The target is 6,7-dimethyl-8-ribityllumazine synthase from Akkermansiaceae.

Target sequence, whose residues carry no prefix: MSSARITIVASRYNEQYTDALIENCIQELDIIMPGTRIEIVRVPGAYEVPVAVKRSIVLADKQPRVVIALGVIIKGSTDHADLIGASVTHSLQQIALDTLVPVIHEVILVNDEKQAFARCIGSALNRGREAARAATAMLELIEQPK

Starting antibody Fv, numbered sequentially along its heavy (H:) and light (L:) chains: VH: EVKLEESGGGLVQPGGSMKLSCAASGFSFNPAIMDWVRQSPEKGLEWVAEIMYFGGRLAIHYAESVKGRFTVSRDDSKSSVYLQMNSLRAEDTGIYYCSGEPLYYWGQGTLVTVSA VL: QVVLTQSPGIMSASPGEKVTITCSASSSVDWMYWFQQKPGTSPKLWIYSTSDLVSGVPARFRGSGSGTSYSLTISRMEAEDAATYYCQQDDIDSLTFGGGTKLEIK

All structures and binding changes described here are computed predictions, not experimental observations.

What does L:W31E/L:I92G do to the starting design, our first parent? In the light-chain loops, L:Trp31 lies against Asn111 and hydrogen-bonds to it, while L:Ile92 has no lasting target contact.

Result: The pair is predicted to improve binding and becomes the parent. L:Glu31 forms a hydrogen bond with Gln115 and a salt bridge with Arg119, while L:Gly92 only grazes Asp112. Nearby, H:Met52 now meets Lys114, and L:Asp30 loses its packing against Lys75. Pairing an acid with Arg119 plausibly helps, though the two edits cannot be credited separately.

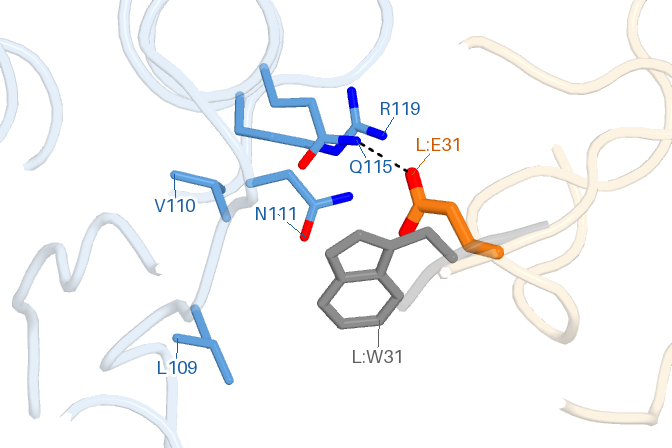
L:W31E near Asn111, Gln115 and Arg119, with the old side chain gray, the new one orange and target residues blue. The close-ups each come from a single predicted structure, whose polar contacts are dashed; only those that persist from model to model count as bonds in the text.

How does H:Y105T fare? This CDR-H3 tyrosine rests on Ala124 and hydrogen-bonds to Ser123, both in a target loop.

Result: Computed binding goes down, and the parent stays. H:Thr105 makes no persistent contact. It still has a hydroxyl, but is probably too short to reach the loop.

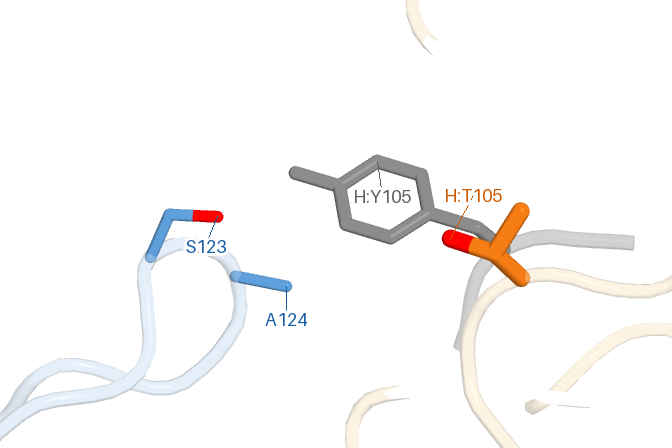
H:Y105T beside target Ser123 and Ala124.

What happens with H:E50W? In CDR-H2, H:Glu50 lies along Lys114 and pairs with its positive charge.

Result: The variant ranks worse and is dropped. H:Trp50 still touches the lysine but cannot form a salt bridge, a role H:Asp35 takes up. The contact of H:Met52 with Lys114 disappears, as do those of L:Asp30 and L:Glu31 with Asn111 and Gln115, and L:Asp90 sits near the like-charged Asp112. The bulky ring seems to unsettle its surroundings as well as remove a charge.

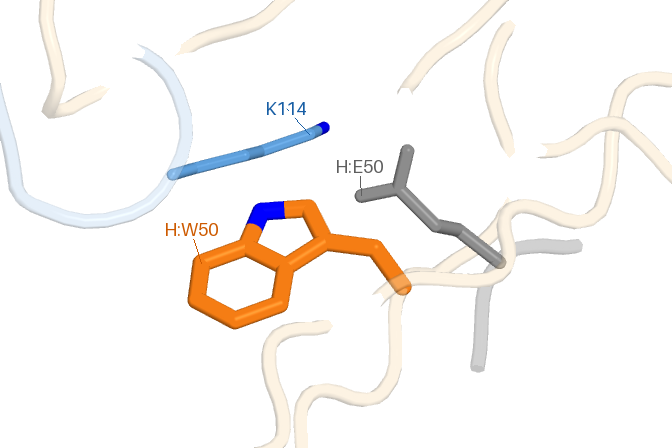
H:E50W next to target Lys114.

What follows from H:E101H/L:D30T? H:Glu101 hydrogen-bonds to Ser123 and to the backbone of Ser123 and Ala124. L:Asp30 makes a salt bridge with Lys75 and both touches and hydrogen-bonds to Asn111.

Result: Predicted affinity decreases sharply, so neither edit is kept. The model cannot place this variant reliably, leaving no new contacts to interpret. A carboxylate suits backbone NH groups, and histidine may be a poor substitute, but either edit could be responsible.

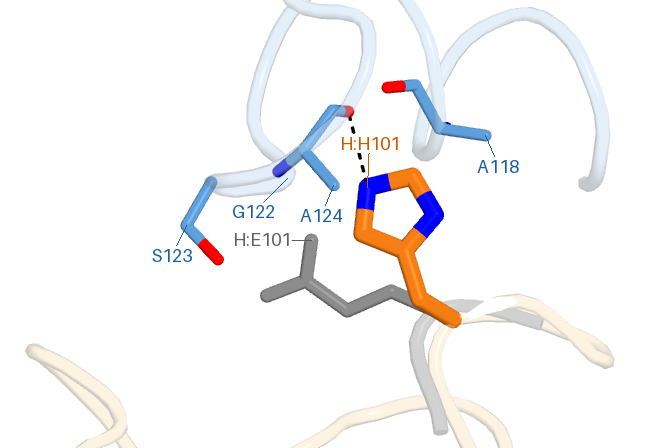
H:E101H with target Ala118, Gly122, Ser123 and Ala124.

What about L:D90S? This CDR-L3 aspartate, like H:Glu50, forms a salt bridge with Lys114.

Result: Computed binding is about the same, and the parent keeps its aspartate. L:Ser90 has no regular contact with the target. The lost bridge may be redundant while H:Glu50 remains to pair with the lysine.

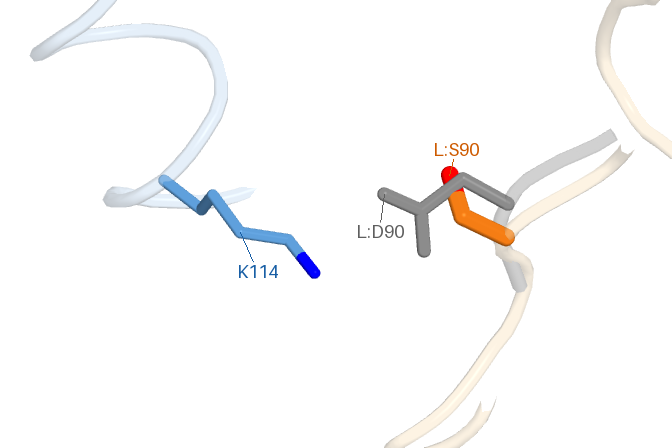
L:D90S near target Lys114.

Where does H:Y105F lead? Again the old residue is the tyrosine that covers Ala124 and hydrogen-bonds to Ser123.

Result: The variant ranks level with the parent, which is retained. H:Phe105 gives up the hydrogen bond but stays on Ala124. Taken with the threonine variant, this suggests that the ring matters and the hydroxyl is dispensable.

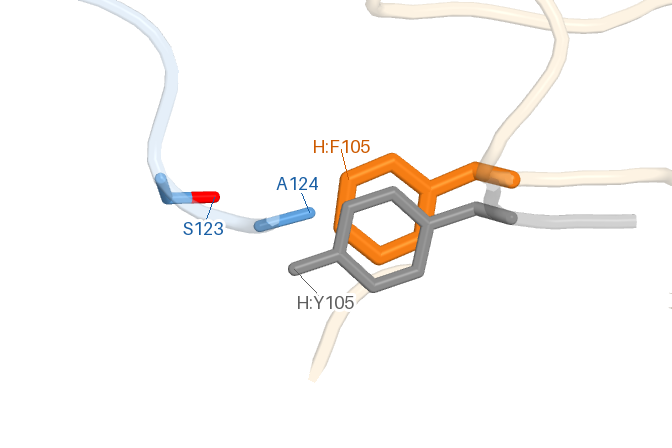
H:Y105F beside target Ser123 and Ala124.

And H:Y104L, one position earlier? H:Tyr104 lies across both Ala124 and Leu125.

Result: This variant is predicted to bind far more weakly and is set aside. H:Leu104 reaches only Ala124. H:Glu101 also loses its bond to the Ala124 backbone, and H:Met52 leaves Lys114. Being hydrophobic is apparently not enough here: tyrosine's length and shape may both cover Leu125 and steady CDR-H3.

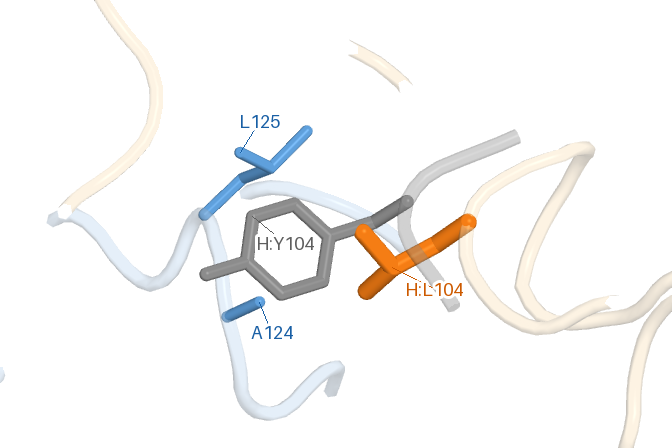
H:Y104L with target Ala124 and Leu125.

What is the effect of L:D30F? The CDR-L1 aspartate pairs with Lys75 and lies against Asn111, with which it shares a hydrogen bond.

Result: Predicted affinity increases, and L:Phe30 is carried forward. The ring contacts Lys75 and Asn111 and extends onto the strand residues Leu109 and Val110. Covering this partly nonpolar patch seems to outweigh the lost polar bonds, including the one between L:Glu31 and Gln115.

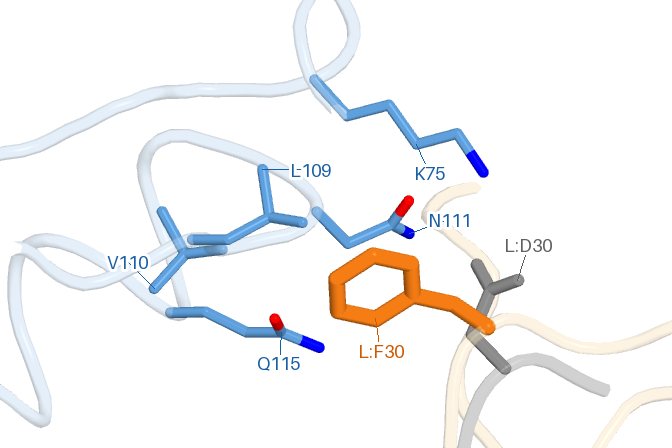
L:D30F among target Lys75, Leu109, Val110, Asn111 and Gln115.

How does the interface respond to H:I33S/L:Y48W? H:Ile33, in CDR-H1, sits against Lys114 and Phe117. The framework residue L:Tyr48 rests on Arg119 and Leu125 and hydrogen-bonds to Glu130.

Result: The pair is predicted to impair binding severely and is discarded. H:Ser33 leaves Phe117 and scarcely reaches Lys114. L:Trp48 spreads over Arg119, Leu125, Arg127 and Glu130, but the binder shifts and L:Ser49 loses its hydrogen bond to Arg119. A gap at position 33, crowding at 48, or both could explain this.

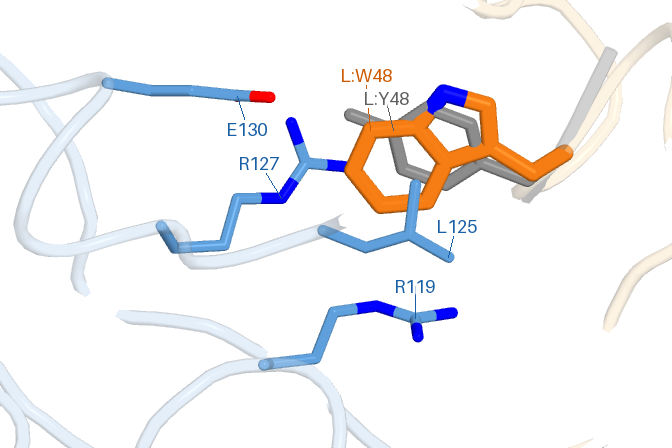
L:Y48W with target Arg119, Leu125, Arg127 and Glu130.

What comes of H:M52F/H:P102E? H:Met52 in CDR-H2 and H:Pro102 in CDR-H3 each touch Lys114.

Result: The variant is predicted to bind more tightly and becomes the parent. H:Phe52 covers Glu113, Lys114 and Phe117 along the target helix, while H:Glu102 lies on Ala118 and forms a salt bridge with Arg119. L:Glu31 and L:Tyr33 gain hydrogen bonds to Gln115, and L:Leu45 meets Leu125. Broader packing and the added charge pair may both contribute.

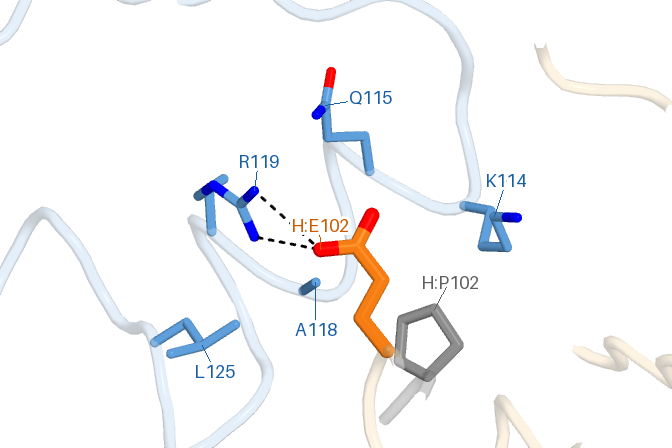
H:P102E with target Lys114, Gln115, Ala118, Arg119 and Leu125.

How does L:F30M compare? The phenylalanine spans Lys75, Leu109, Val110 and Asn111.

Result: Computed binding goes down steeply, so phenylalanine stays. L:Met30 keeps Lys75 and Asn111 but loses Leu109 and Val110, and L:Asp90 moving clear of Asp112 does not compensate. Aspartate also missed those strand residues, which suggests that the broad ring's reach onto them is its advantage.

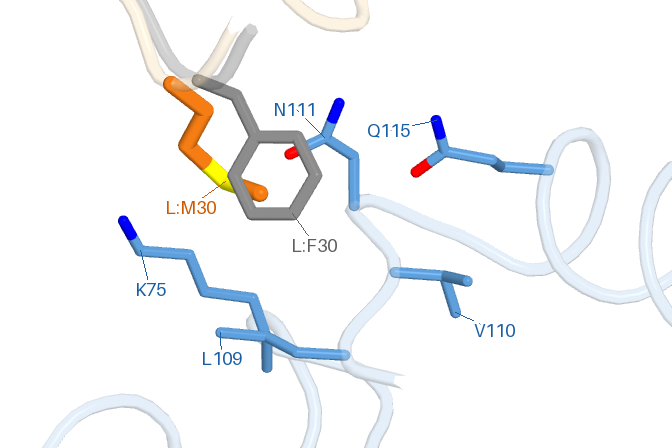
L:F30M among target Lys75, Leu109, Val110, Asn111 and Gln115.

What does H:E102N change? The glutamate rests on Ala118 and pairs with Arg119.

Result: The edit is predicted to impair binding and is not kept. H:Asn102 merely brushes Lys114, Ala118 and Arg119. H:Ala32 and H:Phe52 lose Phe117, and H:Phe54 loses Ile121, although L:Tyr48 and L:Ser49 gain hydrogen bonds to Glu130 and Arg127. Glutamate's charge and length probably help seat the heavy chain on the helix.

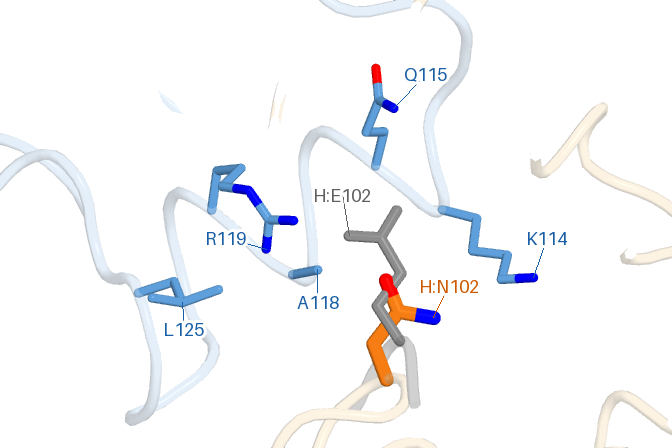
H:E102N with target Lys114, Gln115, Ala118, Arg119 and Leu125.

What should we expect from H:Y104F/L:S49V? H:Tyr104 covers Ala124 and Leu125, and L:Ser49, in CDR-L2, hydrogen-bonds to Arg119.

Result: The variant ranks far worse, leaving the parent in place. H:Phe104 preserves the packing, but L:Val49 cannot make the hydrogen bond and hardly meets Arg119. H:Ala32 and H:Phe52 lose Phe117, which H:Pro31 picks up, and H:Phe54 trades Tyr17 for Glu113. The contacts point toward the lost serine, but a role for the tyrosine hydroxyl cannot be excluded.

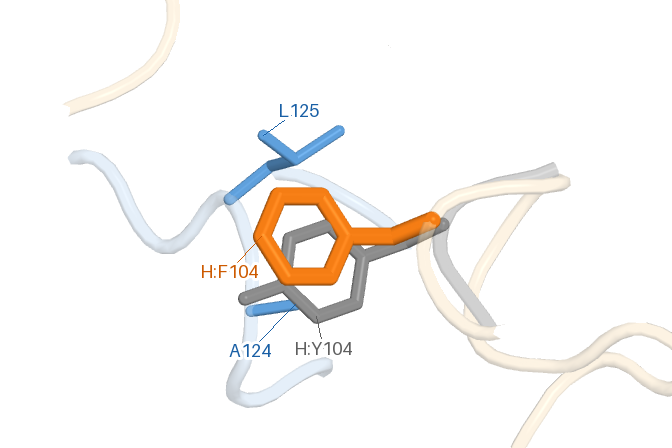
H:Y104F beside target Ala124 and Leu125.

How does H:F52L/H:E102D turn out? H:Phe52 lies over Glu113, Lys114 and Phe117, while H:Glu102 contacts Ala118 and bridges to Arg119.

Result: Predicted affinity decreases greatly, and both edits are dropped. H:Leu52 touches only Lys114, and H:Asp102 pairs with Lys114 instead of Arg119. L:Glu31 loses its own bridge to Arg119, and H:Phe54 moves from Tyr17 and Ile121 to Glu113. The shorter acid may be unable to reach the arginine, though the loss of the ring at 52 could matter as much.

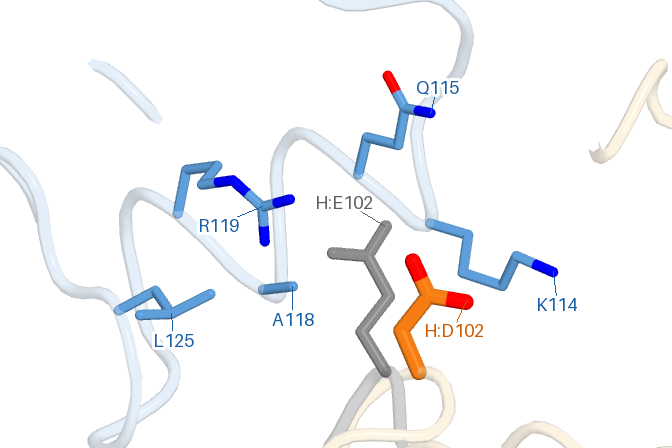
H:E102D with target Lys114, Gln115, Ala118, Arg119 and Leu125.

What does H:F29Y do? This CDR-H1 phenylalanine has no sustained contact with the target.

Result: Computed binding is essentially unchanged, and the edit is not adopted. H:Tyr29 hydrogen-bonds to the Ser123 backbone. That bond may simply replace one made with water, yielding little net gain.

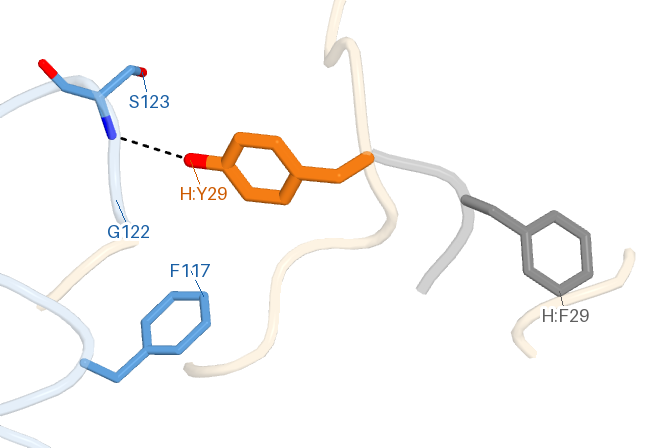
H:F29Y near target Phe117, Gly122 and Ser123.

And what of H:F54Y? H:Phe54, in CDR-H2, nestles against Tyr17, Phe117 and Ile121.

Result: The variant ranks about the same, so the parent stands. H:Tyr54 holds Phe117 and Ile121 and exchanges Tyr17 for Gln16, while H:Phe29 now touches Phe117. Either ring appears to suit this hydrophobic patch.

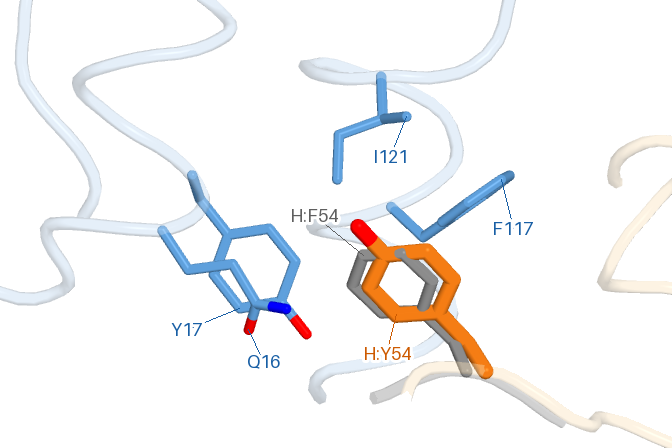
H:F54Y among target Gln16, Tyr17, Phe117 and Ile121.

The best design overall carries H:M52F/H:P102E/L:D30F/L:W31E/L:I92G. It is predicted to bind far more tightly than the starting design, and its interface is modelled with confidence.

Final sequence: VH: EVKLEESGGGLVQPGGSMKLSCAASGFSFNPAIMDWVRQSPEKGLEWVAEIFYFGGRLAIHYAESVKGRFTVSRDDSKSSVYLQMNSLRAEDTGIYYCSGEELYYWGQGTLVTVSA VL: QVVLTQSPGIMSASPGEKVTITCSASSSVFEMYWFQQKPGTSPKLWIYSTSDLVSGVPARFRGSGSGTSYSLTISRMEAEDAATYYCQQDDGDSLTFGGGTKLEIK

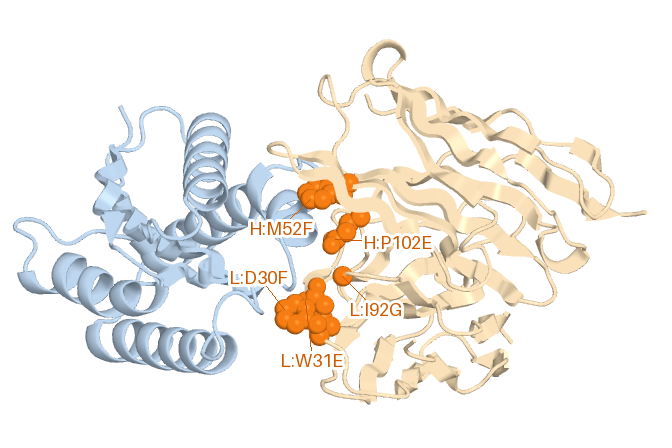
The whole final complex, with the target pale blue, the binder pale orange and side chains that differ from the start as orange spheres.

What, then, does this target want from a binder? The predictions favor aromatic rings on its nonpolar patches. Phenylalanine at L:30 reaches Leu109 and Val110. H:Phe52 and either phenylalanine or tyrosine at H:54 surround Phe117, alongside H:Ile33. H:Tyr104 covers Ala124 and Leu125, and either ring serves at H:105.

Between these patches, the predictions favor glutamates facing the helix's basic residues: H:Glu50 for Lys114, and H:Glu102 and L:Glu31 for Arg119. H:Glu101 on the Ser123 and Ala124 backbone, L:Ser49 at Arg119 and L:Tyr48 over Leu125 also look worth keeping. The evidence for these three, as for L:Glu31, H:Ile33 and H:Phe52, comes only from paired edits.

The computed outcomes argue against replacing the rings with smaller or more flexible side chains, putting tryptophan at H:50, or making H:102 short and neutral. Not every polar contact is predicted to matter: the salt bridge from L:Asp90 and the hydroxyls at H:29 and H:105 make little difference.